Engineer: The target is a DUF1641 domain-containing protein from Candidatus Syntrophoarchaeum butanivorans, possibly just one domain of it.

Target sequence: MIGVAQDETIVIPGLEPSEIETLREILGTIGFLKSYMNDQMIHDLSEALSTTFKLVNILLSTDLIEIMERAMQDPDLDRALLDPIGVMEKYTSGELDEEAEEYMERGMGIMMALLIALGKASTHL

Starting minibinder, 71 residues: SSEEEEKSKKLAKPFKKHRSQLIELKNKLTKRLERLQKKGNGDGEKIERTKQKIKILQKLITIDSVIIESL

A model of the two together, with the target as the first chain:
């Protein structure tokens, strides 16, 4: 039976216990895979990791993750999935508070920047 | 054993590169935080977001370091 009953407490400065447990599982998986993979498979895994890390770095270099997390917690987003007409009426009625109007302007700016970036990327394909 | 060491080196390579990239990004964000703090007024939310990113980057750097060492 592989590794099920291991009861070790390891402290790594700066990491929470759940993060340490995840790291332990990652190390175990890497060790297991290393034992069974040939050189070509190791190379392919290394390339996949490099690609994945590039994507993670892009996400970390922007505010995108935090913006998406806050958006997913907004009750109007939940309501729009169920009643988009009602949410539309709220935002077009002119009764938006000042904070909501600022967030709408920010959202439009992000969307416009994304569209322009996609347009630029598509011209180099 | 020599074969095992070679596999460990190949697999450690993307983590070493990633760690270097994270350190560079952390340094850039630390400079951004310094500039934001010098400006003062009205950007407390952006300052806090930048601090949280730096904290996350340090955690990822630590994780990469542990993985590299264990390989």
């Amino acid at each position: 039976m592989i590794g099920v009953a291991q009861d070790e407490t390891i402290v790594i400065p700066g990491l929470e216990p759940s993060e340490i447990e995840t790291l332990r599982e990652i190390l175990g998986t890497i060790g297991f895979l290393k034992s069974y993979m040939n050189d070509q498979m190791i190379h392919d895994l290394s390339e996949a990791l490099s690609t994945t890390f590039k994507l993670v770095n892009i996400l970390l270099s922007t505010d995108l993750i935090e913006i998406m997390e806050r958006a997913m917690q907004d009750p109007d987003l939940d309501r729009a999935l169920l009643d988009p007409i009602g949410v539309m009426e709220k935002y077009t009625s002119g009764e938006l508070d000042e904070e909501a109007e600022e967030y709408m302007e920010r959202g439009m700016g992000i969307m416009m920047a994304l569209l322009i970036a996609l347009g630029k990327a598509s011209t180099h394909l | 054993s020599s074969e095992e060491e070679e596999k460990s080196k190949k697999l450690a390579k993307p983590f070493k590169k990633h760690r270097s990239q994270l350190i560079e990004l952390k340094n850039k964000l630390t400079k951004r935080l310094e500039r934001l703090q010098k400006k003062g007024n009205g950007d407390g939310e952006k300052i806090e977001r930048t601090k949280q990113k730096i904290k996350i980057l340090q955690k990822l750097i630590t994780i990469d370091s542990v993985i590299i060492e264990s390989l």

How does the binder sit?

Analyst: All structures and binding effects here are computed predictions, not experimental findings. The binder lays two helices against a mostly helical site. The first runs along target Ile42, Leu45, Leu49, Phe53 and Leu60. The second covers target Leu15, Leu23 and Leu27, and forms salt bridges with target Glu19, Asp63 and Arg70.

Engineer: What does K10E/H18R do in the first helix?

Analyst: It is predicted to stabilize the complex and becomes the incumbent, the design that edits build on. Binder Glu10 keeps lysine's contacts with target Ile42 and Ser46 and adds a hydrogen bond to target His43. Binder Arg18 rests on target Phe53, as histidine did. The added bond may help, but neither edit is tested alone.

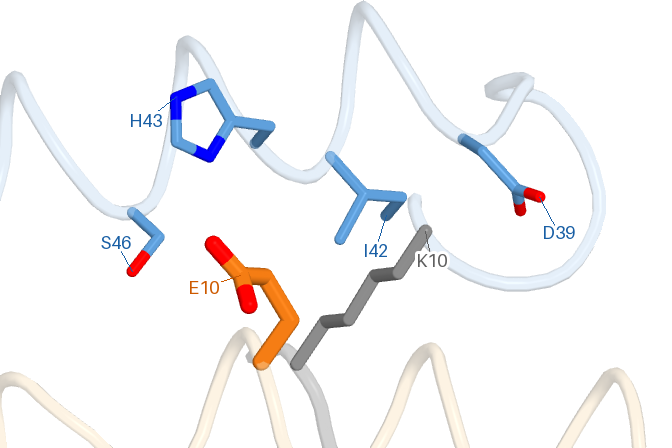
K10E is shown near target Asp39, Ile42, His43 and Ser46, with the old side chain gray, the new one orange and target residues blue. Only one of the repeated predictions is pictured each time, with dashes for its possible hydrogen bonds; only those that persist from model to model count as bonds in the text.

Engineer: And P14V, between those positions?

Analyst: This candidate is also predicted to stabilize the complex, and takes over as incumbent. Valine keeps proline's contacts with target Ser46 and Leu49 but not Ser50 or Phe53. Meanwhile, binder Leu11 gains target Met37, and binder Phe15 gains target Ile30 and Leu45. Proline disrupts helical hydrogen bonding, so replacing it may seat these neighbors better.

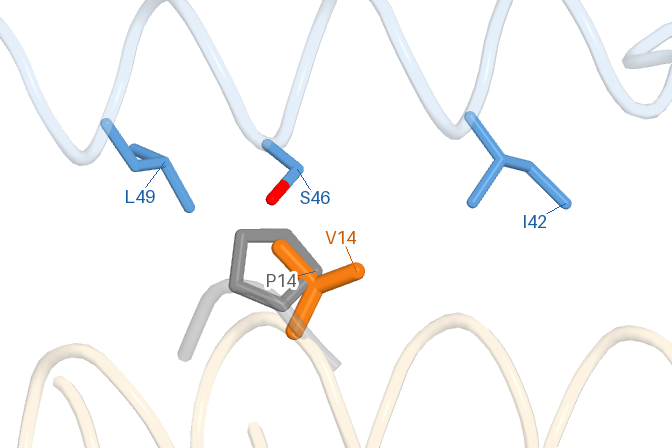
P14V is shown near target Ile42, Ser46 and Leu49, with the old binder laid onto the new pose.

Engineer: What about Q52R in the second helix?

Analyst: It is predicted to destabilize the complex, so the incumbent stays. Neither glutamine nor arginine has a lasting contact with the target, which leaves the result unexplained.

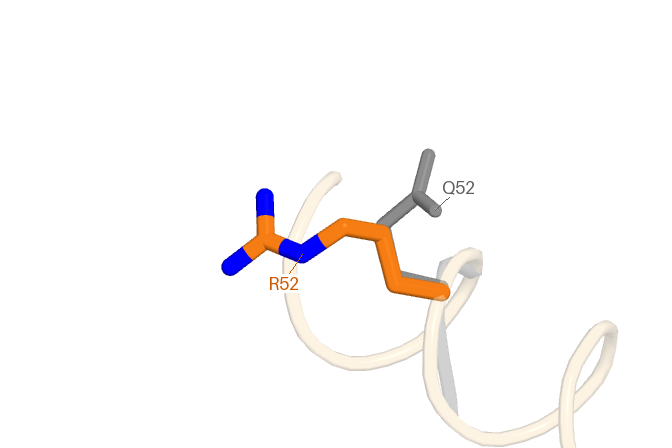
Q52R is shown with no target residue close enough to draw.

Engineer: How does R18L fare?

Analyst: Predicted stability is about the same, and the edit is not kept. In the incumbent, Arg18 touches target Leu49 and hydrogen-bonds to target Thr52. Leucine lies against target Leu49 and Phe53, perhaps trading a polar bond for comparable hydrophobic contact.

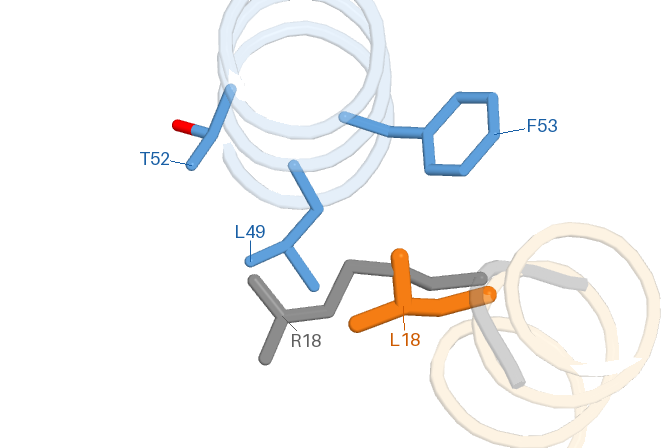
R18L is shown beside target Leu49, Thr52 and Phe53.

Engineer: What happens with K7E/L29Q?

Analyst: The pair is predicted to destabilize the complex greatly, and the binder cannot be placed reliably. Binder Lys7 had bonded to the backbone of target Met37, and binder Leu29 had covered target Leu60. Glutamate's side chain cannot donate such a bond, and glutamine is a polar partner for leucine, so either edit could contribute.

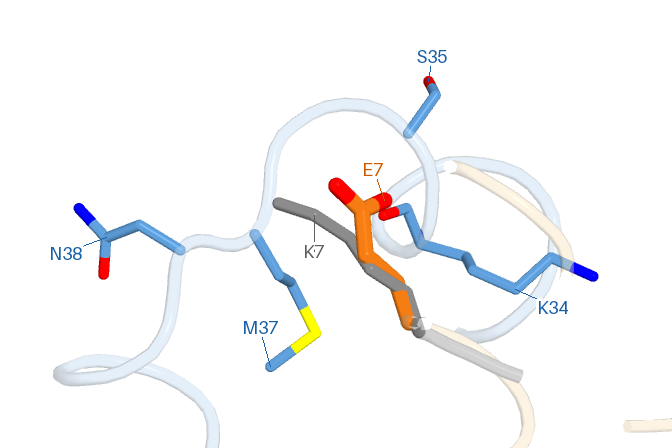
K7E is shown near target Lys34, Ser35, Met37 and Asn38, with the candidate laid onto the earlier pose.

Engineer: And K7E/L29F/L71S?

Analyst: This set is predicted to destabilize the complex, so it is dropped too. Binder Glu7 touches target Ile42 but lacks the bond to target Met37, while binder Phe29 still covers target Leu60. The binder's terminal residue only grazes the target before and after. Binder Ser8 also loses its bond to target Lys34, so weaker polar anchoring is one possible cause.

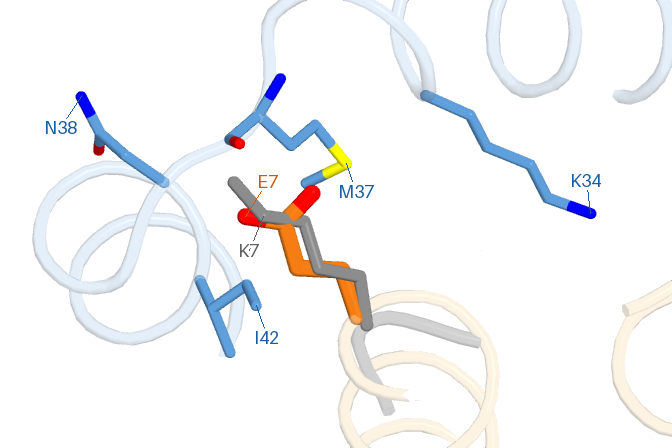
K7E is shown with target Lys34, Met37, Asn38 and Ile42.

Engineer: What does R49I do in the second helix?

Analyst: It is predicted to destabilize the complex sharply, and the incumbent holds. Isoleucine still touches target Glu66 and removes a like charge near target Arg70, but gives up the salt bridge to that glutamate. Binder Leu11 and Leu29 also lose contact with target Ile42 and Leu60, respectively, so the cost may extend beyond the edited site.

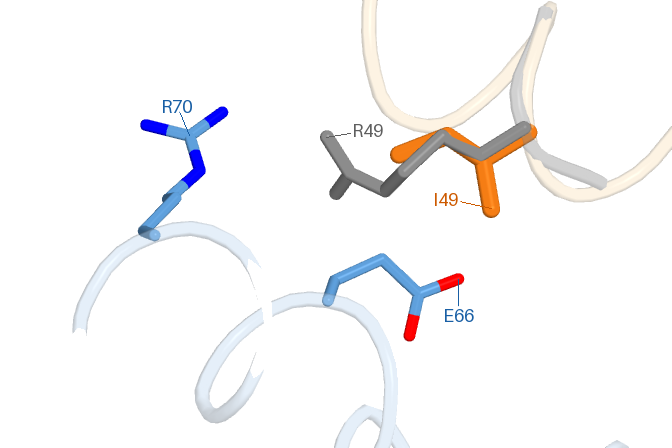
R49I is shown beside target Glu66 and Arg70.

Engineer: How about F15M/R18K?

Analyst: A large destabilization is predicted, with no dependable placement of the binder. The incumbent retains Phe15, which spans target Ile30, Leu45 and Leu49, and Arg18, which bonds to target Thr52. Flexible methionine may fill that hydrophobic patch less well than a ring, though the lysine's share cannot be separated.

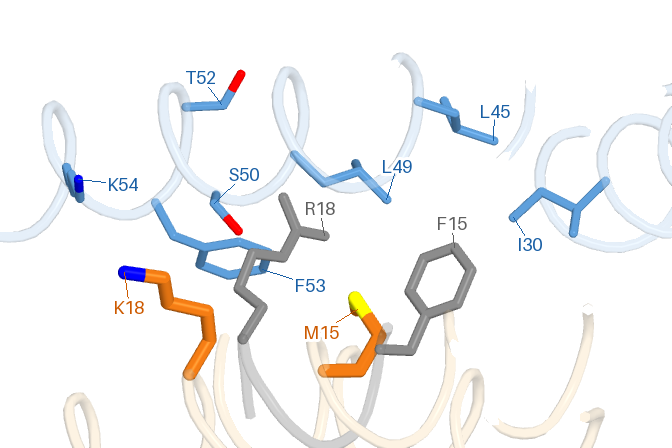
F15M/R18K is shown among target Ile30, Leu45, Leu49, Thr52 and Phe53.

Engineer: What comes of E10K/R18L/Q52R?

Analyst: Together they are predicted to stabilize the complex, and all three enter the new incumbent. Binder Glu10 had come to merely brush target Ile42; the restored lysine sits against it and forms a salt bridge with target Asp39. Binder Leu18 exchanges the bond to target Thr52 for contact with target Phe53, while binder Arg52 stays off the interface. Since R18L alone was neutral and Q52R unfavorable, the lysine is a plausible contributor, but the edits may depend on each other.

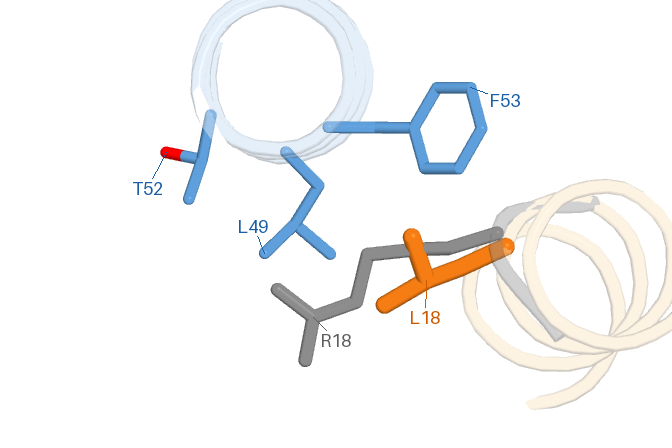
R18L is shown with target Leu49, Thr52 and Phe53.

Engineer: And L71H, at the binder's tail?

Analyst: That edit is predicted to destabilize the complex and is left out. Leucine only skims target Ile30 and Lys34, whereas histidine settles against that lysine. Binder Ile67 loses target Ile30, a hydrophobic contact that may be worth more than the new one.

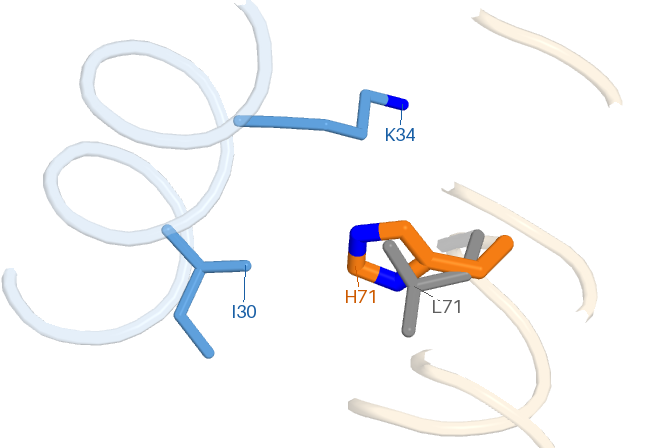
L71H is shown near target Ile30 and Lys34.

Engineer: What about K53D/L57M in the second helix?

Analyst: It is predicted to destabilize the complex severely, so the incumbent stands. Binder Lys53 had bonded to the backbone of target Leu60 and Thr62 and paired with target Glu66, while binder Leu57 lay against target Leu60. Neither replacement keeps steady contact. Short, negative aspartate seems ill suited to carbonyls and a glutamate, although methionine may share the blame.

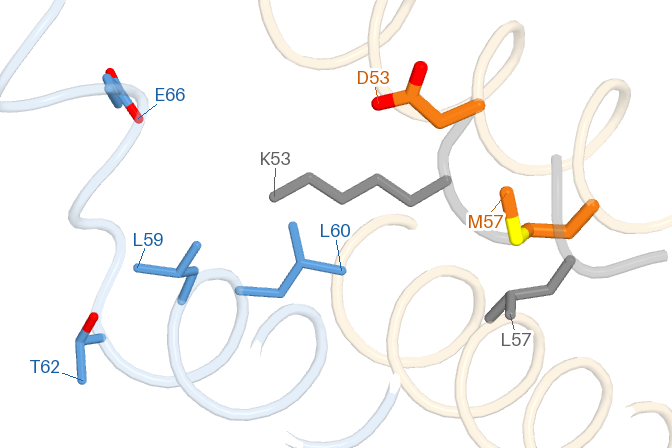
K53D/L57M is shown with target Leu59, Leu60, Thr62 and Glu66.

Engineer: How does E4H/L29A/L71I compare?

Analyst: This candidate is predicted to destabilize the complex greatly, leaving its pose uncertain, and is discarded. Binder Glu4 and Leu71 had only glancing contacts around target Lys34, whereas binder Leu29 covered target Leu60. Shrinking that leucine is a reasonable suspect, but it is not isolated.

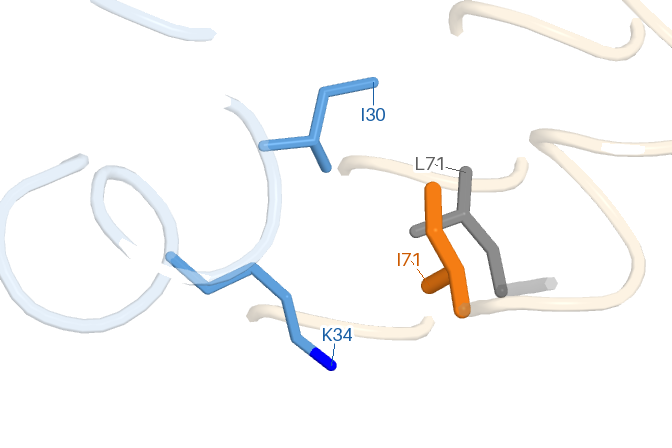
L71I is shown near target Ile30 and Lys34.

Engineer: And K38A?

Analyst: Predicted stability hardly moves, and the incumbent keeps its lysine. Neither side chain at this first-helix position steadily engages the target, which fits the result.

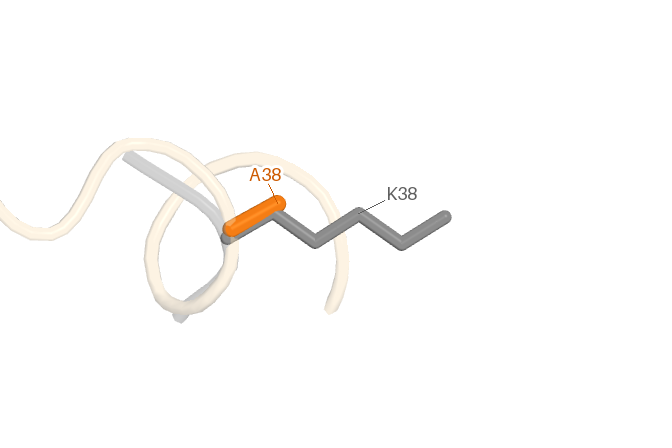
K38A is shown with no target residue near enough to draw.

Engineer: What does S8N/L11A do?

Analyst: It is predicted to destabilize the complex strongly, with no trustworthy pose, and is not adopted. Binder Ser8 had bonded to target Lys34, and binder Leu11 had nestled among target Lys34, Met37 and Ile42. Alanine probably leaves that space underfilled, and asparagine may not reproduce serine's bond.

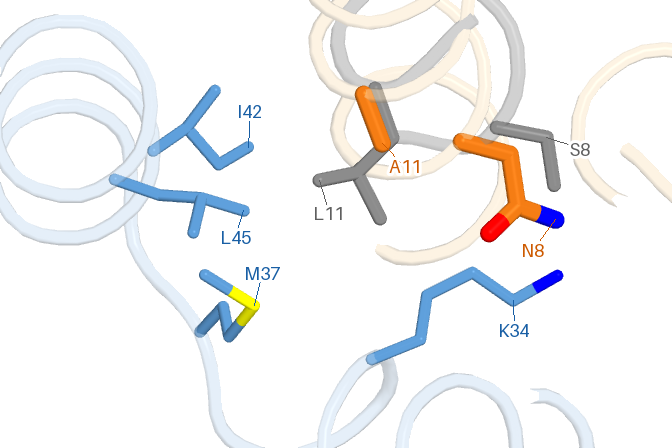
S8N/L11A is shown near target Lys34, Met37, Ile42 and Leu45, with the candidate laid onto the earlier pose.

Engineer: What about L29F/T30I/R49I?

Analyst: The complex is predicted to be about as stable, so nothing carries forward. Binder Phe29 keeps leucine's contact with target Leu60, and binder position 30 stays out of contact. Binder Ile49 lacks the salt bridge to target Glu66, but binder Arg52 gains one with target Glu69, which may compensate.

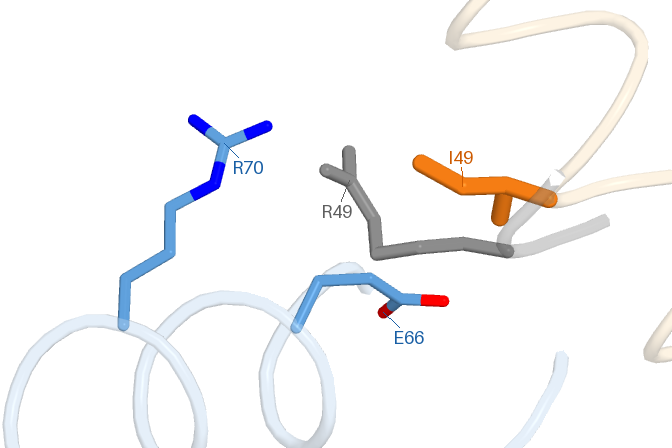
R49I is shown with target Glu66 and Arg70.

Engineer: And R32K/G42P/R49I?

Analyst: Predicted stability is again essentially unchanged, and the incumbent remains. Binder Arg32 had bonded to the backbone of target Ser61; lysine just grazes target Asp63. Binder position 42, in the loop, stays clear of the target. Binder Ile49 again lacks the salt bridge, while binder Lys7 gains contact with target Lys34. These contacts do not clearly explain why R49I is tolerated here, but its bridge appears dispensable in some settings.

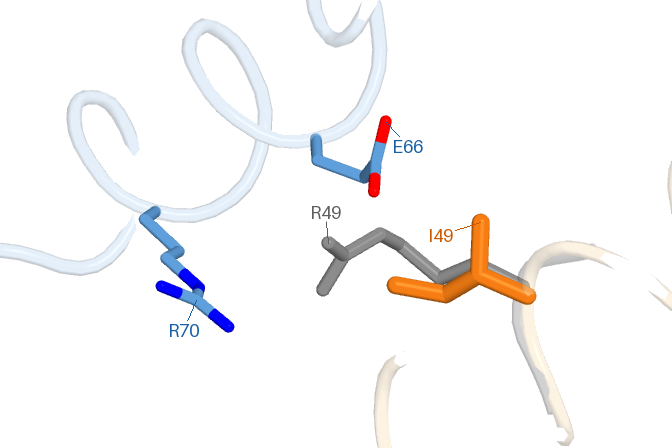
R49I is shown next to target Glu66 and Arg70.

Engineer: Which design comes out best overall?

Analyst: The one carrying P14V/H18L/Q52R relative to the start, with lysine restored at position 10. It is predicted to form a far more stable complex than the starting design, with a confidently modelled interface.

Final sequence: SSEEEEKSKKLAKVFKKLRSQLIELKNKLTKRLERLQKKGNGDGEKIERTKRKIKILQKLITIDSVIIESL

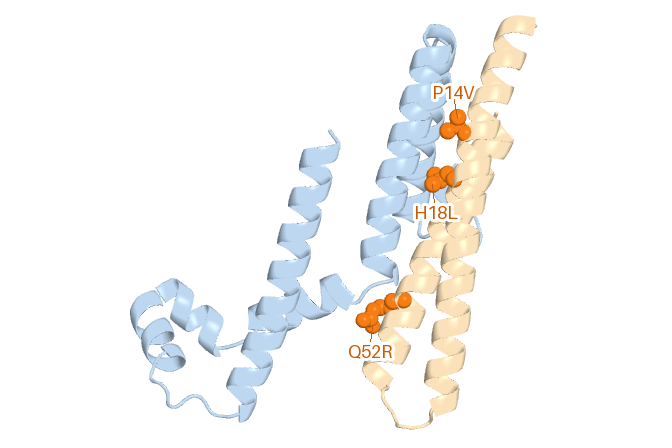
The whole final complex is shown with the target pale blue, the binder pale orange and side chains that differ from the start as orange spheres.

Engineer: So what does this target want from a binder?

Analyst: The predictions favor a hydrophobic first-helix face: binder Leu11 against target Met37 and Ile42, binder Phe15 across target Ile30, Leu45 and Leu49, and a bulky nonpolar residue at binder position 29 over target Leu60. On the binder, valine is preferred to proline at 14, while 18 accepts leucine or arginine. Binder Ile63, Val66 and Ile67 cover the patch around target Leu23, though no edit tests them.

Around this core, the predictions favor binder Lys7 and Lys53 bonding to target backbone, and binder Lys10 facing target Asp39. Arginine is the safer choice at binder position 49, although some combinations tolerate isoleucine. They disfavor histidine at the binder's tail and candidates that put acids at 7 or 53, shrink 11 or 29, make 29 polar or remove the ring at 15, with most of those warnings resting on combined edits.